Designing a minibinder against a WYL domain-containing protein

Let's begin with a tryptophan. Its broad ring sits on a strand of our target, a WYL domain-containing protein from a marine sediment metagenome, among both greasy and charged neighbours.

Here is the target: MKLYNIASSLILEVASRNDIMDGMHQRRIMELYYDDDEDPGGKGRRWIQMYCYGISKAGNDVVRVYQVGGDTKTIQPGWKLFRVDRMNNLRKLSGTFDESKPLFNPNGDKDMINIHYITQFDN

And here is our starting binder, 69 residues long: MLDVEFINADESDKKLMREILEDFVENPKSFKATEKKGNILFVVYLGKYTFTLYKKGDRYLVIKEPEKQ

Here is the predicted structure of the unmutated complex.
């Protein structure tokens, strides 16, 4: 095994606004590593759909997501609220979603005080 | 490319599931076992379907099924 491949796989890069907006505009299924400091058993790779991007009541940049697979100690599939500063190596997969999940709120999010973007669906 | 058999999957399903499976195989330590049922690796829930991924020796199997309920 070549050492440079191992070192390359350890680099974590926090999601940027552009990474999030690009994935949301395209309604892409996304992969990321979520760094859950409050529940170490919840740290890991996640496959998600992003629905609402904004600022939480605590002042953090956050994304309302629907997790479709990967690591979690809570429900799956299901709704989760991710802090952007804990979203690492966010990347687009080849799949998209064209219909919202039940309980999606197209007008906002009860846990956000400011909305940057809400995923748009064709009617 | 991984040796994968697909059941009921269309071409876009296959592309997506290969991407996910390849990443799992390259970085298996980042995944936790979410269900221990013989040789099941993990499950992905997309649309009205469930994709169950299995390891069978040196090969992989992906089965697409309608969601229960």
């Amino acid at each position: 095994m070549k050492l440079y491949n191992i070192a390359s796989s350890l680099i974590l890069e926090v999601a940027s606004r552009n990474d999030i907006m690009d994935g949301m505009h395209q309604r892409r299924i996304m992969e990321l590593y979520y760094d859950d400091d409050e529940d170490p058993g919840g740290k890991g790779r996640r496959w998600i759909q992003m629905y609402c991007y904004g600022i939480s009541k605590a002042g953090n940049d956050v994304v309302r997501v629907y997790q479709v697979g990967g690591d979690t100690k809570t429900i799956q599939p299901g709704w989760k609220l991710f802090r952007v500063d804990r979203m690492n190596n966010l990347r687009k997969l080849s799949g998209t979603f064209d219909e919202s999940k039940p309980l999606f709120n197209p007008n906002g999010d009860k846990d956000m005080i400011n909305i940057h973007y809400i995923t748009q669906f064709d009617n | 490319m991984l040796d994968v058999e697909f059941i009921n999957a269309d071409e876009s399903d296959k592309k997506l599931m290969r991407e996910i499976l390849e990443d799992f195989v390259e970085n298996p330590k980042s995944f936790k076992a979410t269900e221990k049922k013989g040789n099941i690796l993990f499950v992905v829930y997309l649309g009205k379907y469930t994709f169950t991924l299995y390891k069978k020796g040196d090969r992989y199997l992906v089965i697409k099924e309608p969601e229960k309920q």

The structures and binding effects I describe are all model predictions, and experiments might tell a different story.

At the outset, the binder's Ile20, Phe31, Phe42 and Val44 gather around that tryptophan, target Trp47. The binder's first helix lies along target Leu93 and Ser94, the following loop meets target Arg45, and its second strand pairs with the backbone of target Val68. Each variant mutates the best binder so far, which I call the incumbent.

1. The Leu16Ile/Asn27Tyr/Thr34Leu/Leu46Tyr variant looks, in prediction, like a far worse binder than the starting design. Binder Leu16 normally rests on target Leu93 and Gly95, and binder Leu46 on target Ile29 and Val68. Reshaping either may spoil the fit, but the variant has no reliable placement, so we cannot single out a mutation.

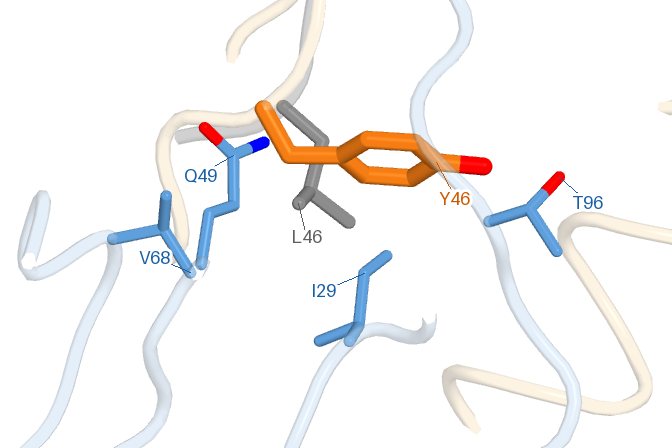
Leu46Tyr laid onto the incumbent's pose, with the old side chain gray, the new one orange, and target Ile29, Gln49, Val68 and Thr96 blue. Here and below, any dashes link polar atoms that lie close in one sampled model; some don't hold up in repeat predictions, and the text doesn't count them.

2. Ile20Val/Leu46Phe is predicted to leave the binder holding the target less tightly. It trims a side chain touching target Trp47 and Leu93 and enlarges the one against target Ile29 and Val68. A gap or crowding is plausible, though the new pose is too uncertain to tell.

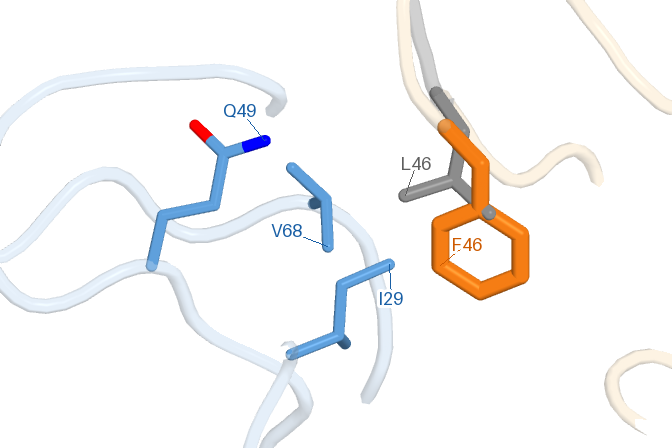
Leu46Phe beside target Ile29, Gln49 and Val68.

3. The modelled grip of the Val44Ala variant loosens. Valine lies against target Trp47, whereas alanine only grazes target Val68, and binder Asp23 and Asn27 lose their backbone hydrogen bonds to target Arg45. I infer that valine's bulk helps seat the wider interface.

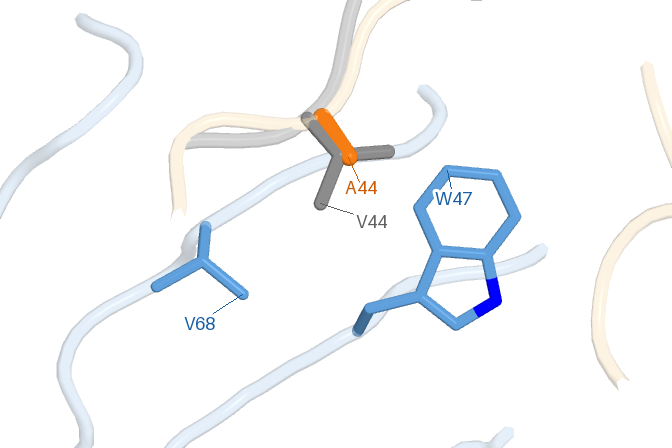
Val44Ala with target Trp47 and Val68.

4. There is reason to expect that Ile20Thr/Phe24Lys/Ser30Tyr/Tyr45Trp makes binding much weaker. Hydrophobic helix residues turn polar, including the one against target Trp47, while larger rings replace side chains meeting target Arg45, Gln76 and Pro77. No dependable pose emerges to separate these effects.

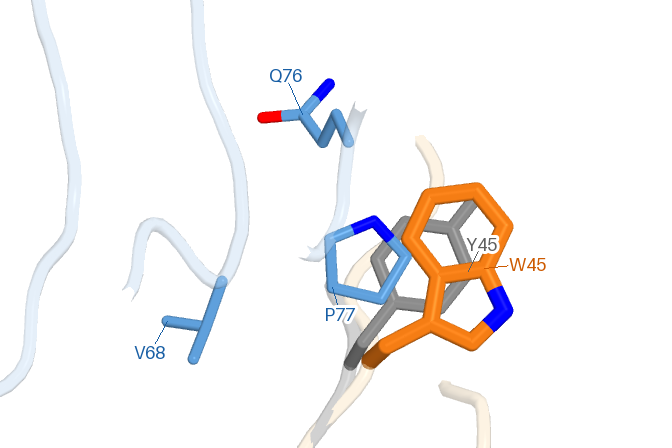
Tyr45Trp laid onto the incumbent's pose, with target Val68, Gln76 and Pro77.

5. The Glu19Met/Phe42Thr variant looks like a much poorer binder in the model, which cannot place it with confidence. Methionine cannot reproduce binder Glu19's hydrogen bonds to target Ser94, and threonine offers target Trp47 less surface than phenylalanine does. Either loss could matter.

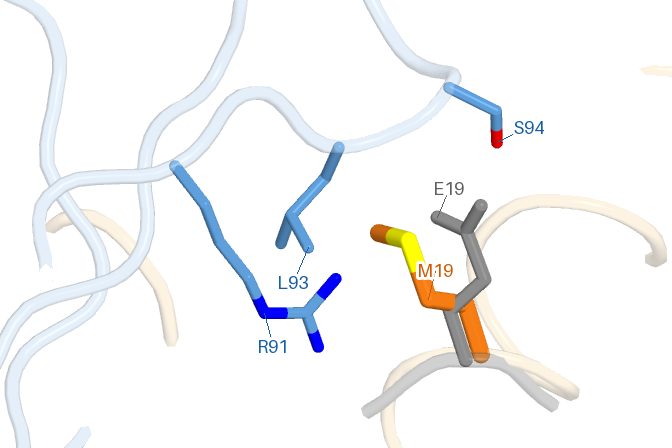
Glu19Met laid onto the incumbent's pose, with target Arg91, Leu93 and Ser94.

6. Probably, Asn27Arg/Phe31Met leaves the binder attached more tightly, going by the prediction. Binder position 27 keeps its backbone hydrogen bond to target Arg45. At position 31, a ring against target Arg45 and Trp47 gives way to methionine against target Trp47 and Gly70. The flexible chain may fit better, but neither mutation is tested alone. Both go forward in the new incumbent.

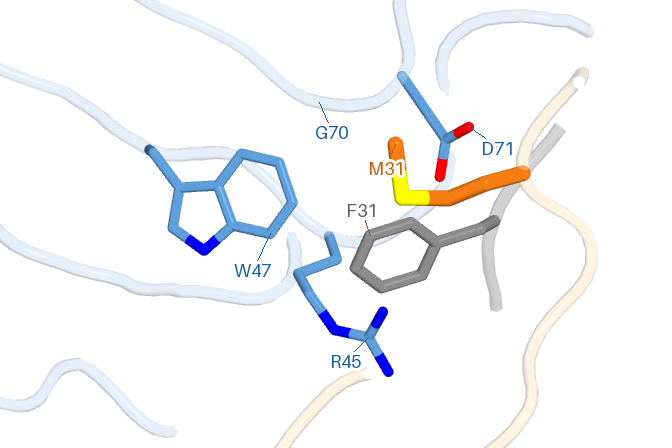
Phe31Met among target Arg45, Trp47, Gly70 and Asp71.

7. The predicted grip of the Glu26Arg/Tyr45Val variant loosens sharply. Valine preserves the backbone pairing with target Val68 and contact with target Pro77, but misses target Gln76. Binder position 26 has no steady partner before or after. Its neighbour Arg27, however, now reaches target Tyr33 and forms a salt bridge with target Glu31, close to the like charge of target Arg91. Lost packing or repulsion may outweigh the new bridge.

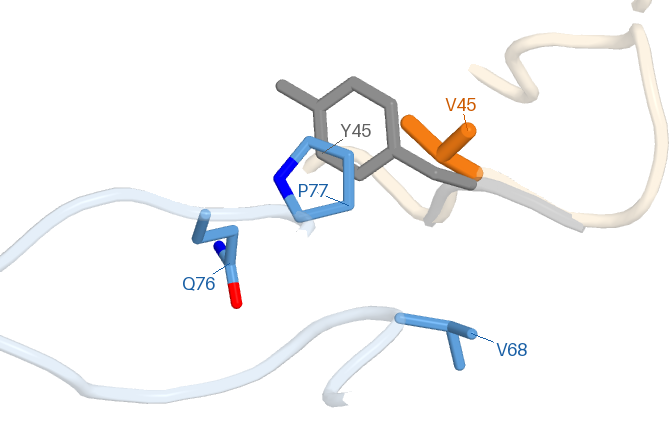
Tyr45Val with target Val68, Gln76 and Pro77.

8. We can expect Lys15Glu to make binding neither stronger nor weaker. Either side chain leans on target Ser94, suggesting that charge matters little here. Binder Phe24 settles against target Arg45 without evident benefit, and the incumbent stays.

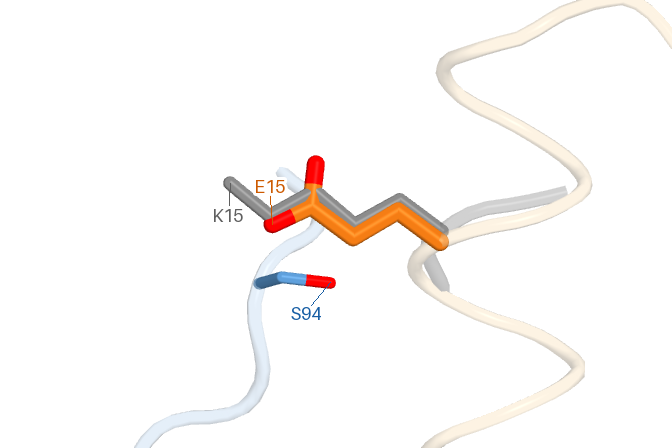
Lys15Glu beside target Ser94.

9. The Ser30Leu variant is predicted to be a far worse binder than the incumbent. Here the serine only brushes target Asp71, and the leucine version has no trustworthy pose. The contacts don't explain so large a drop.

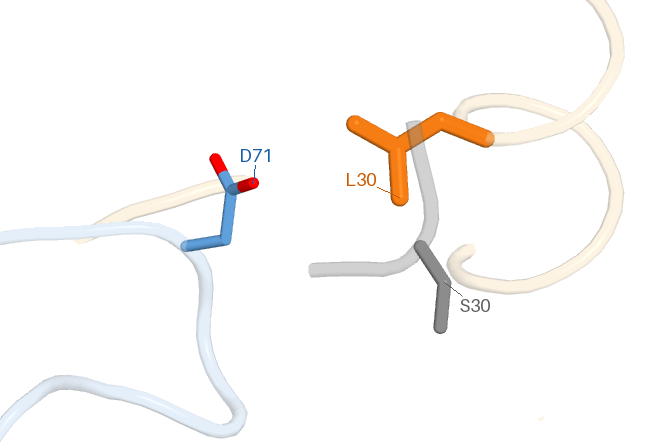
Ser30Leu near target Asp71.

10. Asp23Ser is expected to leave the binder holding on much more tightly. Aspartate forms a salt bridge with target Arg45 but sits near the negative charge of target Glu31. Small, neutral serine hydrogen-bonds to both, and its backbone also bonds to that arginine. Relief of repulsion is the likely gain, even though binder Glu19 slips off target Leu93. This becomes the incumbent.

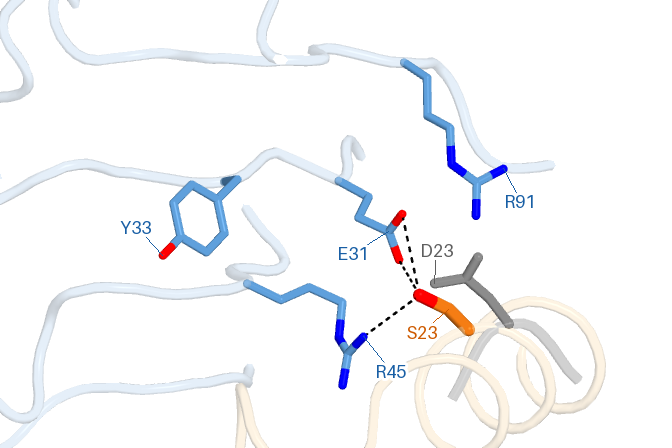
Asp23Ser with target Glu31, Tyr33, Arg45 and Arg91.

11. The computed grip of the Arg27Tyr/Gly47Arg variant loosens. Tyrosine retains the backbone bond to target Arg45 and adds contact with target Leu10. Binder position 47 trades its backbone bond to target Lys101 for a bond to the backbone of target Thr96. Perhaps that loop needs glycine's flexibility, though either mutation could be responsible.

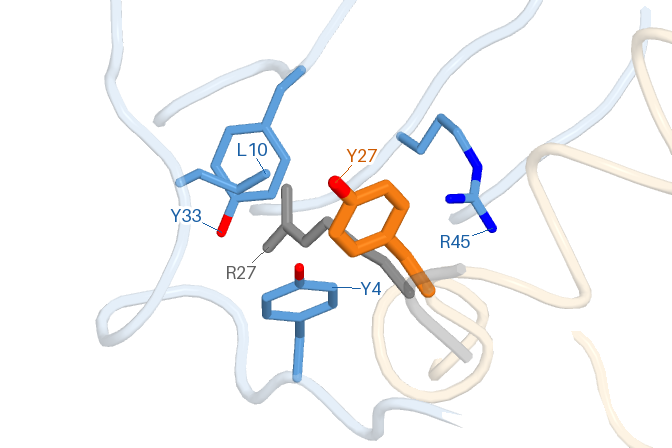
Arg27Tyr with target Tyr4, Leu10, Tyr33 and Arg45.

12. There is reason to expect that Lys15Ser/Ile20Phe/Ser23Asn/Phe24Arg weakens binding greatly. All lie in the binder's first helix. Extra bulk against target Trp47, or disturbed hydrogen bonding to target Glu31 and Arg45, might contribute, but without a credible pose that remains conjecture.

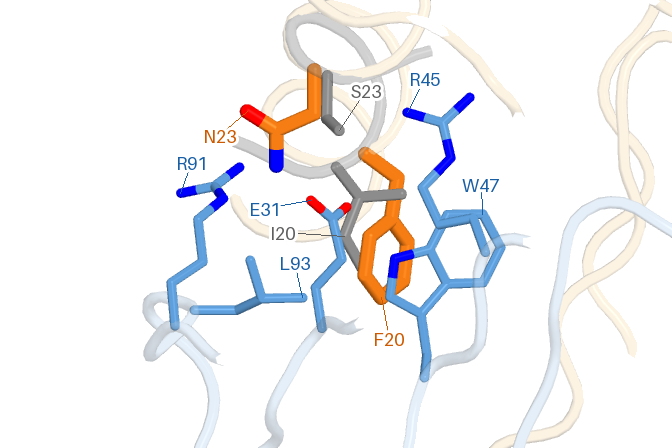
Ser23Asn and Ile20Phe with target Glu31, Arg45, Trp47, Arg91 and Leu93.

13. The Leu16Tyr/Ser23Met/Arg27Ala/Ser30His variant looks like a far weaker binder in the model. Both serines hydrogen-bond to target Arg45 in the incumbent, and their larger replacements may disrupt that polar patch. Tyrosine could also crowd target Leu93. The variant's own placement is unresolved.

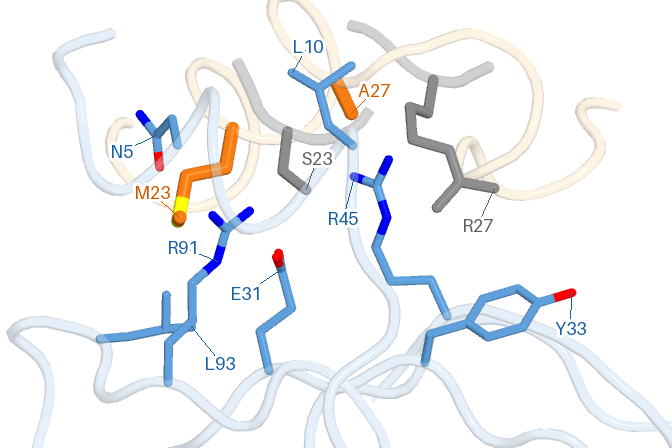
Ser23Met and Arg27Ala with target Leu10, Glu31, Tyr33, Arg45 and Leu93.

14. Probably, Ser23Lys leaves the modelled complex less tightly bound. Lysine gains a salt bridge with target Glu31 and touches target Leu93, but gives up serine's side-chain bond to target Arg45. Elsewhere, binder Ser30 gains contacts, while binder Val44 leaves target Val68. With aspartate and lysine both trailing serine, this spot between opposite charges seems to prefer something small and neutral.

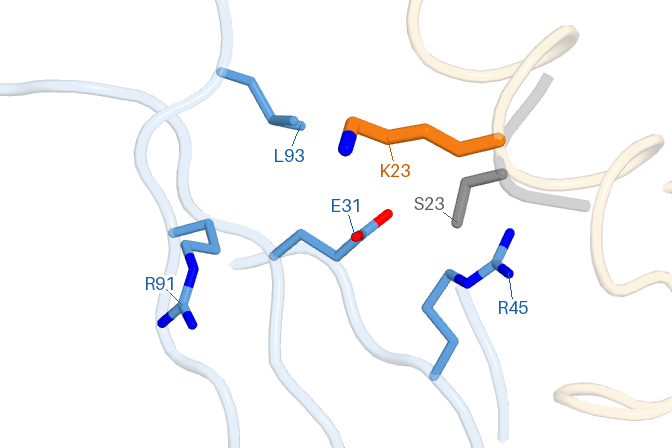
Ser23Lys with target Glu31, Arg45, Arg91 and Leu93.

15. The grip of the Arg27Asn/Met31Phe/Ala33Pro/Tyr45His variant is predicted to loosen. The restored phenylalanine meets target Gly70 and Asp71, without the contacts that methionine now makes with target Arg45 and Trp47. Histidine loses target Gln76, asparagine keeps the backbone bond, and proline finds no steady partner. Poorer packing is a reasonable guess.

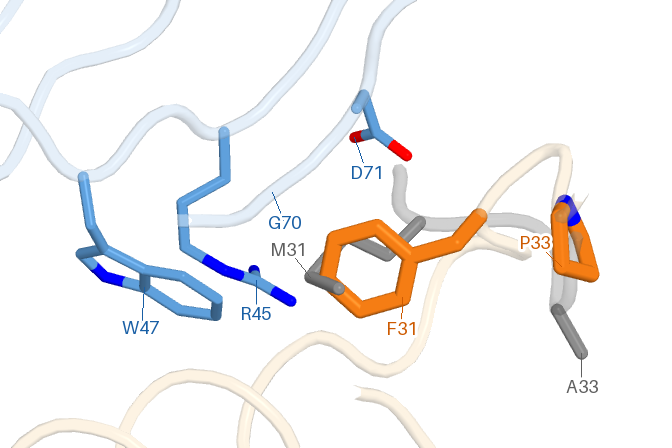
Met31Phe and Ala33Pro with target Arg45, Trp47, Gly70 and Asp71.

16. There is reason to expect that Ile20Met/Lys29Glu/Ser30Leu/Ala33Asn makes binding stronger. Methionine maintains contact with target Trp47 and Leu93, and binder position 29 stays unengaged. Leucine replaces serine's hydrogen bond with packing against target Tyr33 and Arg45, plus backbone pairing with that arginine. Asparagine, unlike alanine, hydrogen-bonds to target Asp71 and touches target Lys73. Recall that Ser30Leu alone fares badly in variant 9, so its effect may depend on these companions or on binder Ser23. The whole set enters the incumbent.

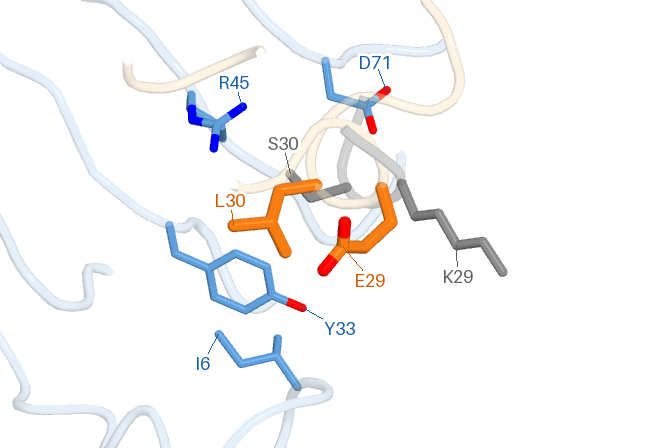
Ser30Leu and Lys29Glu with target Ile6, Tyr33, Arg45 and Asp71.

17. The Arg27Leu variant looks neither better nor worse than the incumbent in predicted binding. The hydrogen bond to target Arg45 comes from the binder's backbone and survives, which probably explains the tolerance. Arginine stays.

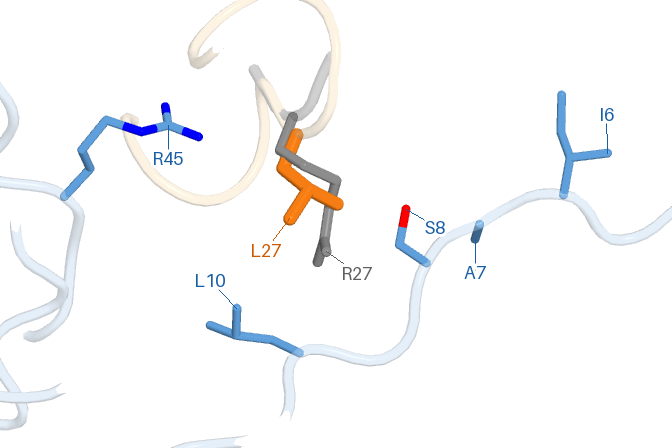
Arg27Leu with target Ile6, Ala7, Ser8, Leu10 and Arg45.

18. Arg27Lys/Phe42Tyr is expected to leave the binder less firmly attached. Lysine keeps the backbone bond and reaches target Leu10. Tyrosine stays on target Trp47 and adds hydrogen bonds to target Arg45 and Asp71. But binder Leu30 loses its backbone pairing, and binder Met31 comes away from target Arg45 and Trp47. The added hydroxyl may be displacing the loop.

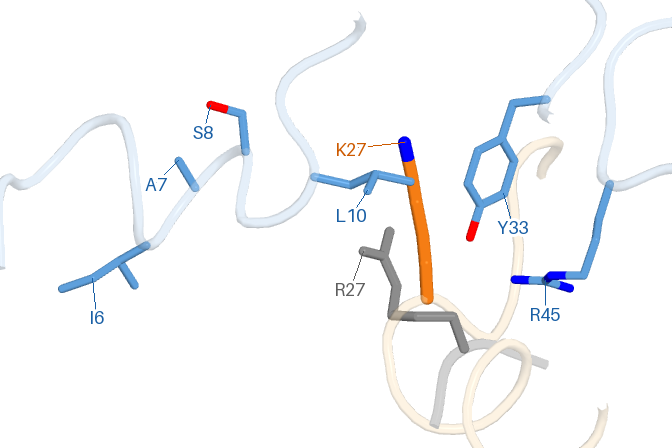
Arg27Lys with target Ser8, Leu10, Tyr33 and Arg45.

19. The modelled grip of the Tyr45Asp/Glu67Arg variant neither tightens nor loosens. Aspartate loses target Gln76 but retains target Pro77 and the pairing with target Val68. Binder position 67, previously unengaged, skims target Tyr66 and Pro77, and the backbone of binder Leu46 bonds to target Lys101. These gains may offset the lost ring, or the ring may be dispensable. The incumbent stands.

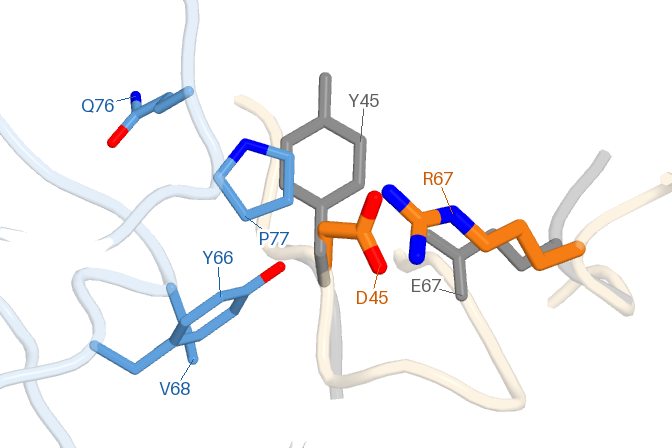
Tyr45Asp and Glu67Arg with target Tyr66, Val68, Gln76 and Pro77.

Our best design, then, is variant 16, carrying Ile20Met/Asp23Ser/Asn27Arg/Lys29Glu/Ser30Leu/Phe31Met/Ala33Asn. It is predicted to bind far better than the starting design, with a confidently modelled interface.

Here is its sequence: MLDVEFINADESDKKLMREMLESFVERPELMKNTEKKGNILFVVYLGKYTFTLYKKGDRYLVIKEPEKQ

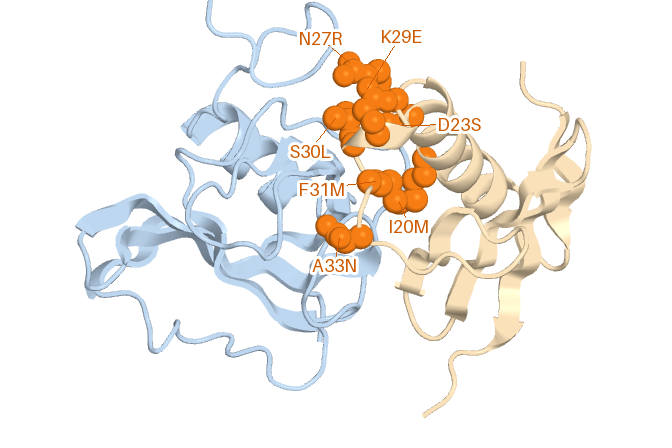
The whole final complex, with the target pale blue, the binder pale orange, and side chains that differ from the start as orange spheres.

So what does this target want? The predictions favor hydrophobic cover for target Trp47, supplied by binder Met20, Met31, Phe42 and Val44. On one flank, they retain binder Leu16 against target Leu93 and a hydrogen-bonding binder Glu19 at target Ser94. On the other, they retain binder Leu46 against target Ile29 and backbone pairing between binder position 45 and target Val68.

Their clearest preference is a small, neutral hydrogen-bonding side chain at binder position 23, between target Glu31 and Arg45. They also favor a loop whose backbone engages target Arg45 and Asp71, with binder Leu30 and Asn33 supported only as part of a combination. Binder positions 15 and 27 look more forgiving.

The predictions argue against either charge at binder position 23 and against shrinking binder Val44. Less certainly, since the mutations come in groups, they discourage rings at binder position 46 and polar replacements for binder Phe42. Above all, they suggest judging any new salt bridge or hydrogen bond by the charges it sits beside and the contacts it displaces.